User: The target is the TNase-like domain of the probable endonuclease LCL3 from Pyricularia oryzae.

Target sequence: RSLFGRVTSVGDGDNFHLFHTPGGRLAGWSWLRSIPTERKALKGKTIPVRIAGVDAPEAAHFGREAQPFSAEALEFLKSYILGRDVRTYIYRRDQYERVVGTVWVRRWLLRKDVGLEMIKRGLATVYDAKIGAEFGGLEEKYRAAEAKAKLKKLGMWGA

Starting minibinder: NKIKKILFYLLQLFLDIYDEKIATNDDIIEKYENGEYESEEEMEKDIKEYEILQKMMNIVMKLIIIVIIALQ

Modelled complex:
């Protein structure tokens, strides 16, 4: 099962909000049906998404400092998906009612796995969740990409 | 030039239709395997949507071929 939509905001390096546009441009989105861009118009109309299988460095919270490379991971994800259409293949909802799934974005003529691209650059680690974690069959691929990023000392691995 | 821009648009349209067709097929398979279809009519509706997307792809592919020939 999948959700297609426009990325309306990016929370940190592994989560974002999606405005659901079923059928995409073929169903009239962006030319017959408008996609809201204003924060007020989007209230209550977006779906929180967590990128499956990856764990990005956390930004600063109340009472906690940002982890190293949190800004870099956030800026990459914003530049990669913000304002773009993505397809999320859903595995489950988490305890925060977020949709957890593998996220694909089309950049030019190529589809890219957003989580994989972050791992390849050393901007996220493979998320080894407790029992019940889902990778959608991508675990071996993600772990291989992480190992390669470590060997090349990319991103966080270059410290 | 205009002809190359038309080709690029048609390629983007083809990929949009292809992506939707694949997602539709994946959803049909998942619903069938999980017993989520409540009736044969519900499943036939989804299959017809898939078939429409295939027909649209065929038409756009023909247009792409015509435009490629025009670039000769």
């Amino acid at each position: 099962r999948s959700l297609f939509g426009r990325v309306t905001s990016v929370g940190d390096g592994d989560n974002f909000h999606l405005f659901h546009t079923p059928g995409g441009r073929l169903a009239g989105w962006s030319w017959l049906r408008s996609i809201p861009t204003e924060r007020k118009a989007l209230k209550g109309k977006t779906i929180p998404v967590r990128i499956a299988g990856v764990d990005a460095p956390e930004a600063a919270h109340f009472g906690r400092e940002a982890q190293p490379f949190s800004a870099e991971a956030l800026e990459f994800l914003k530049s990669y998906i913000l304002g773009r259409d993505v397809r999320t293949y859903i595995y489950r909802r988490d305890q925060y009612e977020r949709v957890v799934g593998t996220v694909w974005v089309r950049r030019w003529l190529l589809r890219k796995d957003v989580g994989l691209e972050m791992i390849k650059r050393g901007l996220a680690t493979v998320y080894d969740a407790k029992i019940g974690a889902e990778f959608g069959g991508l675990e071996e691929k993600y772990r291989a990409a992480e190992a390669k990023a470590k060997l090349k000392k990319l991103g966080m691995w270059g410290a | 030039n205009k002809i190359k821009k038309i080709l690029f648009y048609l390629l983007q349209l083809f990929l949009d239709i292809y992506d939707e067709k694949i997602a539709t097929n994946d959803d049909i398979i998942e619903k069938y395997e999980n017993g989520e279809y409540e009736s044969e009519e519900e499943m036939e509706k989804d299959i017809k949507e898939y078939e429409i997307l295939q027909k649209m792809m065929n038409i756009v592919m023909k247009l792409i071929i015509i435009v490629i020939i025009a670039l000769q």

Expert: Every structure and binding outcome here comes from a computed prediction, not a measurement.

User: What does A23S+D27F do to the starting binder?

Expert: In the binder's first helix, A23 rests against target R87, and D27 forms a salt bridge with target R1. The pair gives a large predicted loss, with no reliable bound arrangement. A polar serine may suit the R87 contact less well, and phenylalanine gives up a charge pair, but their effects cannot be separated. The starting design remains the current lead.

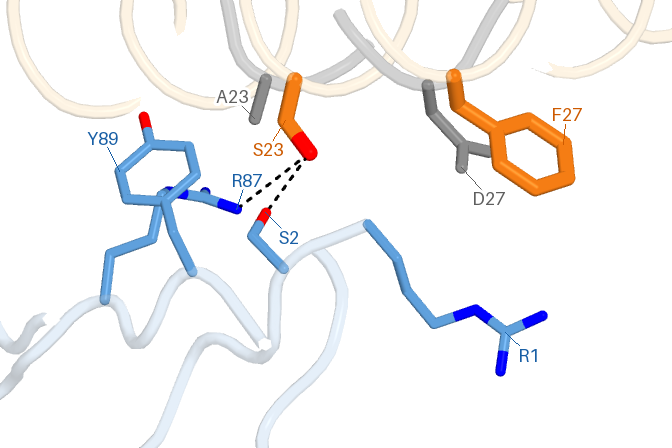
A23S+D27F with target R1, S2, R87 and Y89, showing old side chains in gray, new ones in orange and target residues in blue. Throughout, dashed lines are the polar contacts of just the one model drawn; the text counts only contacts that most of the models share.

User: How about Q12W+K31D?

Expert: Binder Q12 hydrogen-bonds to target R106, while K31 lies against target R1. This variant is predicted to bind far more weakly, and its placement is uncertain. Tryptophan may be too bulky for the polar site by R106, though K31D could also contribute.

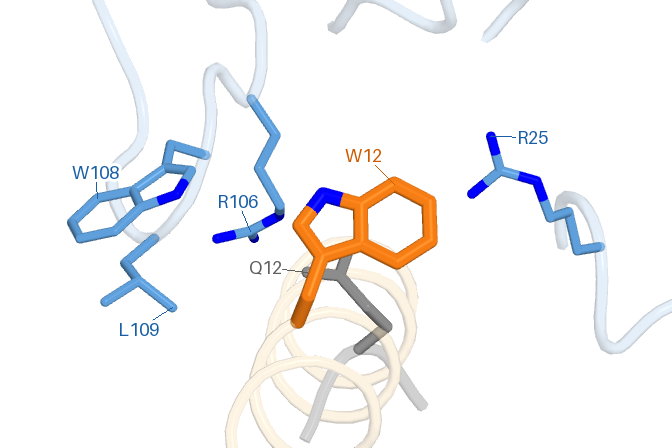
Q12W with target R25, R106, W108 and L109.

User: What happens with I17V+D27N?

Expert: Binder I17 makes a hydrophobic contact with target L26, and D27 pairs with target R1. Predicted binding is essentially unchanged, so neither substitution is kept. V17 still reaches L26, and N27 hydrogen-bonds to R1, suggesting that a charge at 27 is dispensable. Elsewhere in the binder, D16 gains contact with L26, while F8 and E30 stop packing against target W108 and R1, respectively.

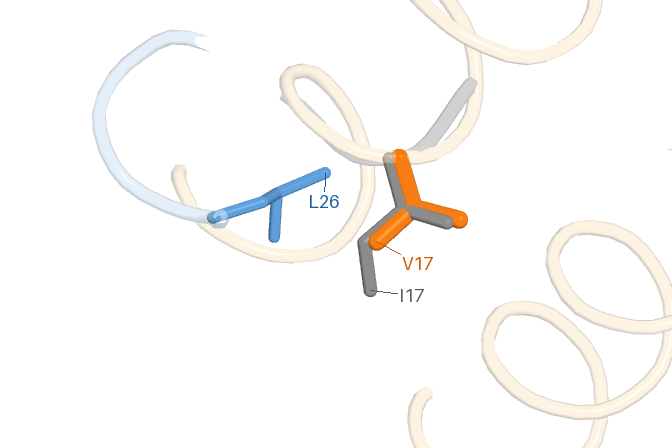
I17V beside target L26.

User: And D27Y+E30D?

Expert: Both binder positions meet target R1: D27 through its salt bridge, E30 through packing and a hydrogen bond to the R1 backbone. Predicted binding stays about level, and the current lead stands. Y27 now lies against R1, D30 takes over the salt bridge, and binder D26 gains packing and a hydrogen bond with target Y89. The rearranged contacts seem to balance those given up.

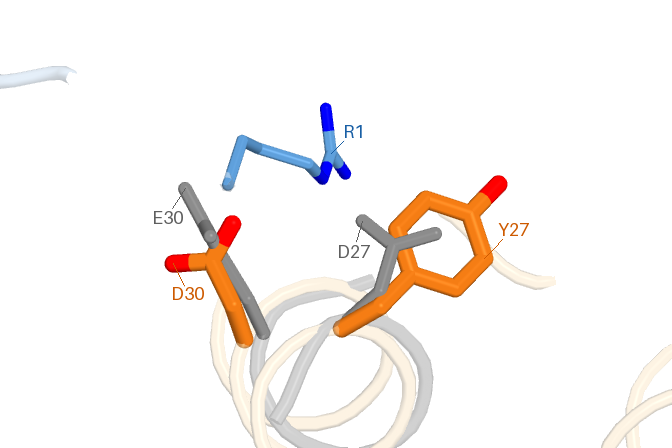
D27Y+E30D around target R1.

User: What comes of D19E+D27W?

Expert: Binder D19 forms salt bridges with target R106 and R111, as D27 does with target R1. Predicted binding is sharply reduced, and no dependable complex emerges. Glutamate keeps the charge, but its extra length may misalign it with the arginines. Since position 27 accepts tyrosine alongside E30D, an aromatic ring there is not clearly to blame.

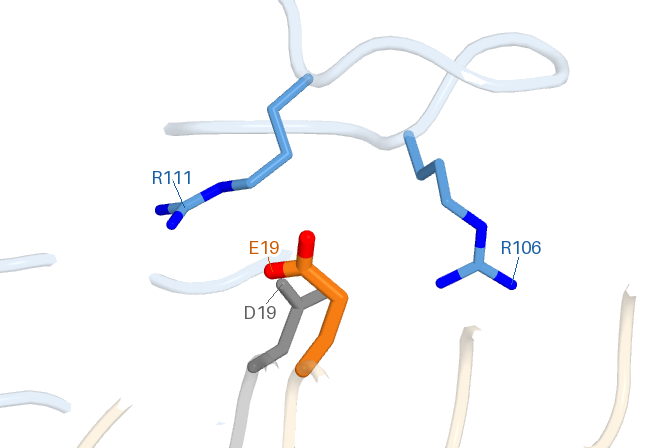
D19E with target R106 and R111.

User: What about D16E+D19Q?

Expert: Both binder aspartates pair with target R106, and D19 also with target R111. The result is a large predicted loss, with no trustworthy new contacts. Lengthening one acid and neutralizing the other probably disrupts a network that depends on both reach and charge.

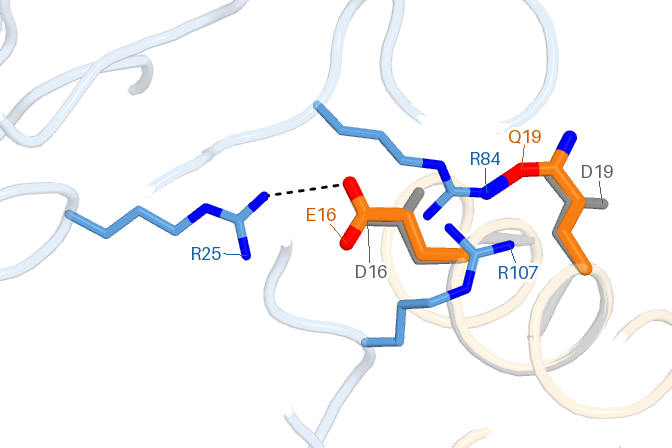
D16E+D19Q with target R25, R84 and R107, the old binder superimposed on the new pose.

User: How does I3L+E33K fare?

Expert: I3 and E33 sit at opposite ends of the binder's first helix, neither in steady contact with the target. There is no appreciable predicted change, and the pair is not carried forward. The new side chains also stay off the interface, which may explain the tolerance, although binder E20 picks up a contact with target G23.

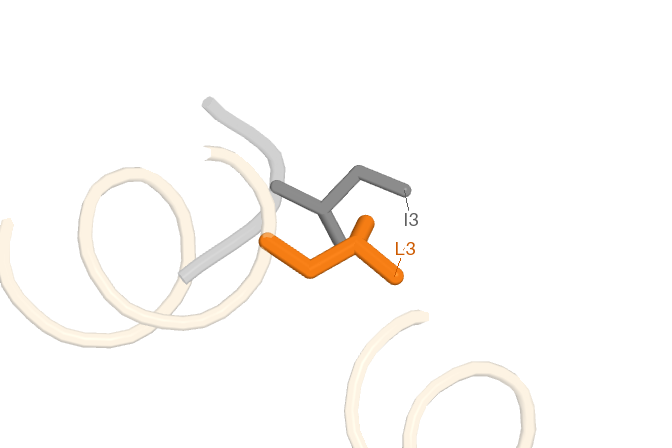
I3L, with no target residue near enough to draw.

User: What does E20S+K31Y do?

Expert: Binder E20 leans on target L26 and forms a salt bridge with target R87, while K31 touches target R1. The variant is predicted to bind much more weakly and cannot be placed with confidence. Serine lacks glutamate's reach and charge, a plausible cause, though the accompanying tyrosine may matter too.

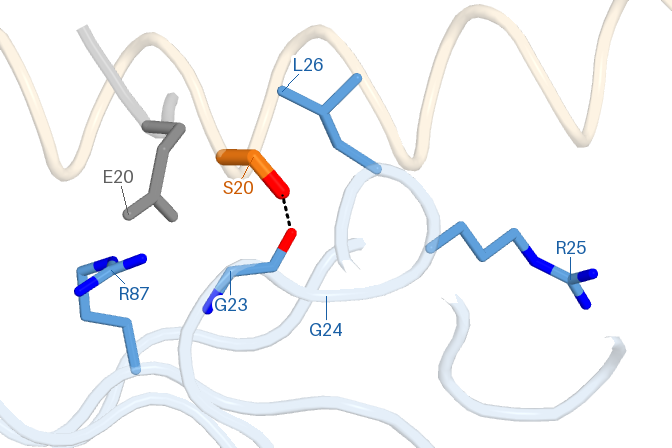
E20S with target G23, G24, R25, L26 and R87.

User: And Y18Q+E36Q?

Expert: Binder Y18 has no lasting target contact, and E36, in a loop, pairs with target R1. Predicted binding is reduced, and the bound arrangement becomes uncertain. Neutralizing E36 removes an attraction to R1, while glutamine at 18 may support the binder's own fold less well than a more hydrophobic residue.

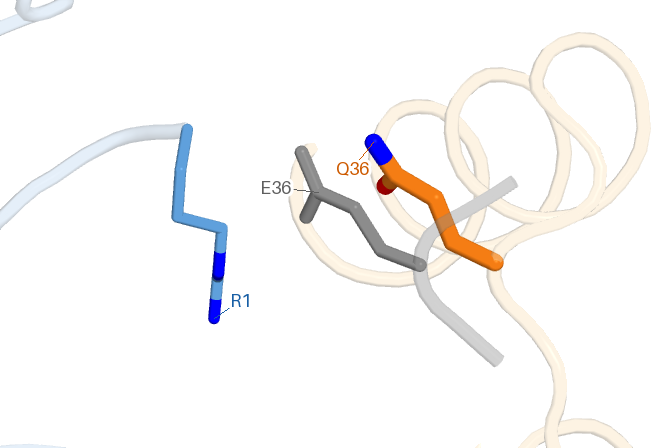
E36Q near target R1.

User: What is the outcome of Q12W+E20Q?

Expert: In the current lead, Q12 hydrogen-bonds to target R106, and E20 meets target L26 and R87. This trial brings a predicted loss, with no settled pose to inspect. Crowding at 12 and the missing charge at 20 are both reasonable explanations, and neither is isolated.

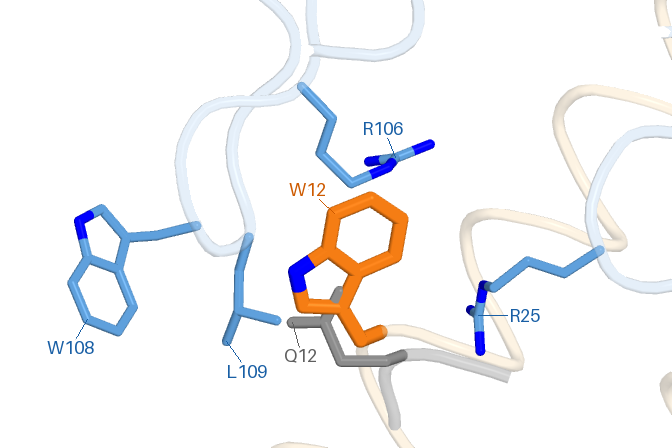
Q12W among target R25, R106, W108 and L109.

User: How about L15D+D26W?

Expert: Binder L15 nestles against target R106 and L109, whereas D26 only grazes target Y89. Predicted binding falls steeply, leaving the new contacts unresolved. Even near an arginine, aspartate is probably a poor replacement for leucine's nonpolar surface. The bulky tryptophan may add to the cost.

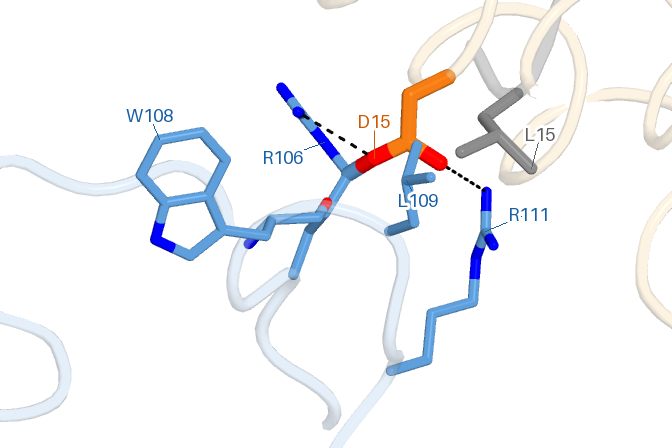
L15D with target R106, W108, L109 and R111.

User: What happens with Q12S+I22K?

Expert: Binder Q12 has its hydrogen bond to target R106, and I22 just brushes target Y89. This design is predicted to bind more tightly and becomes the current lead. S12 hydrogen-bonds to target R25, including through the backbone, while K22 makes no steady target contact. A small polar residue may fit this site better, consistent with the losses in both Q12W trials, but I22K could help indirectly.

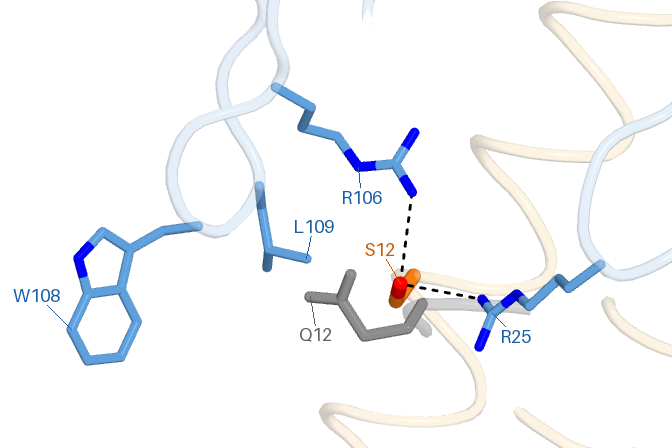
Q12S with target R25, R106, W108 and L109.

User: What does K21M+N58E do on that background?

Expert: Neither K21 in the binder's first helix nor N58 in its second consistently touches the target. Predicted binding is improved, and both substitutions join the current lead. M21 and E58 also stay out of contact, and binder E20 loses its packing against target L26, so the contacts do not explain the gain. A more negative overall charge might suit this arginine-rich site.

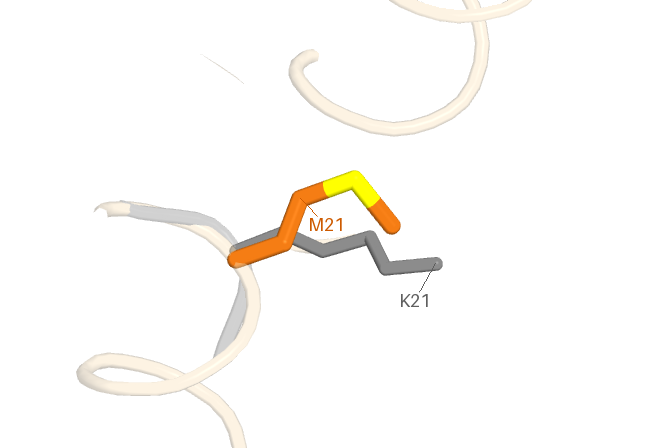
K21M, with no target residue within drawing range.

User: And L13E+I52E?

Expert: Binder L13 lightly touches target R25 and L26, while I52, in the second helix, has no regular target partner. A large predicted loss follows, with no convincing complex, so the pair is dropped. Putting charges at hydrophobic positions may disturb the binder's helix packing or the edge of the interface.

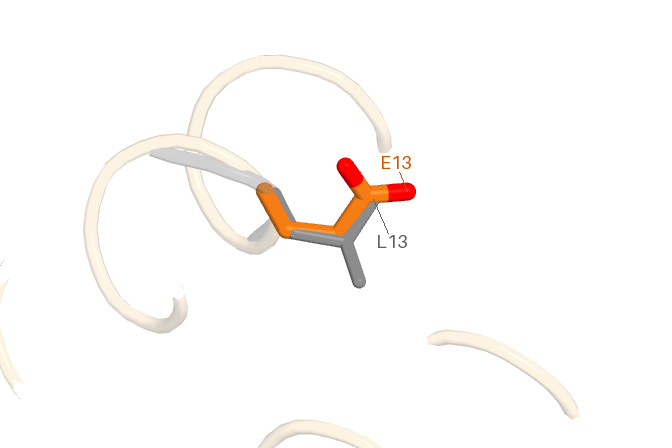
L13E, with the old binder superimposed on the new pose and no target residue close enough to show.

User: How does Y9F+Y18M fare?

Expert: Binder Y9 skims target R25, and Y18 makes no steady target contact. The pair yields a predicted gain and is carried into the current lead. F9 still only skims R25, M18 remains off the interface, and binder D16 gains packing against target L26. The less polar side chains may subtly change how the helix sits, but their own contacts offer no clear explanation.

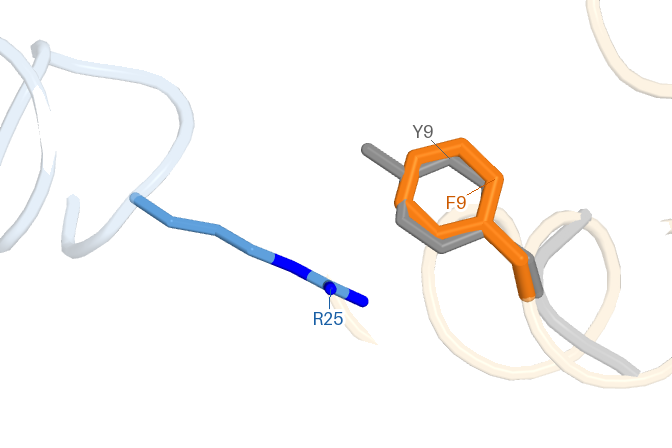
Y9F beside target R25.

User: What about L13E+D27F?

Expert: In the current lead, L13 has only glancing contact with target R25 and L26, as D27 now does with target R1. Predicted binding is greatly reduced, no reliable pose remains, and neither substitution is kept. Both L13E trials fare poorly, suggesting that leucine matters beyond its light contacts, but D27F also appears in an earlier large loss.

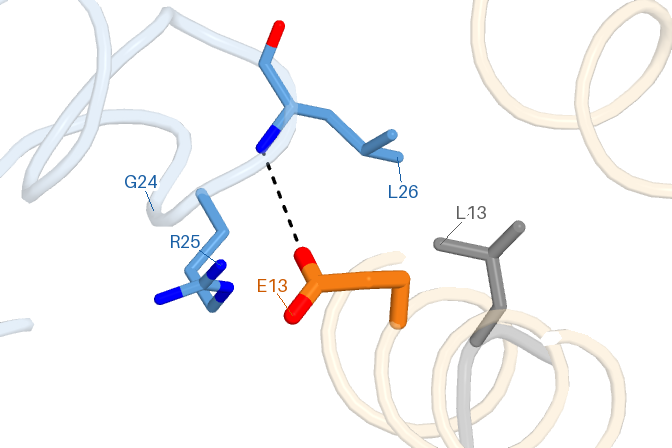
L13E with target G24, R25 and L26.

User: Which design is best overall, and what does this target want from a binder?

Expert: The best carries Y9F+Q12S+Y18M+K21M+I22K+N58E. It is predicted to bind far more tightly than the start, with moderate confidence in the modelled interface.

Final sequence: NKIKKILFFLLSLFLDIMDEMKATNDDIIEKYENGEYESEEEMEKDIKEYEILQKMMEIVMKLIIIVIIALQ

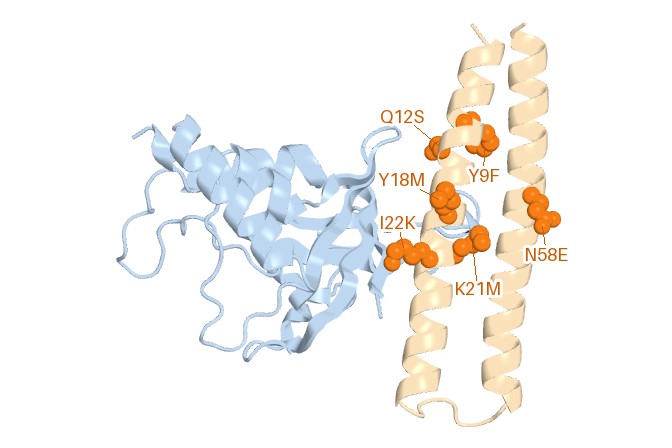
The whole final complex, with the target pale blue, the binder pale orange and side chains that differ from the start as orange spheres.

The predictions favor a helix that presents acids to the target's arginines and nonpolar side chains to its leucines. Binder D16 forms salt bridges with target R25 and R106, D19 with R87 and R111, and E20 with R87. Binder F8, L11 and L15 cover target L109, with L15 also meeting R106, while I17 rests on target L26 and A23 on target R87. A small polar residue appears to suit position 12, where serine hydrogen-bonds to target R25 and R106. Farther along, binder E30 hydrogen-bonds to the backbone of target R1, in a region that tolerates some rearrangement.

Because substitutions come in pairs, individual effects remain inferences, and some gains arise without new contacts at the substituted positions. Within those limits, the predictions favor keeping short acids at 16 and 19, glutamate at 20, and hydrophobic residues at 13, 15 and 17, while avoiding tryptophan at 12, acids at 13 or 15, and neutral replacements at 19 or 20.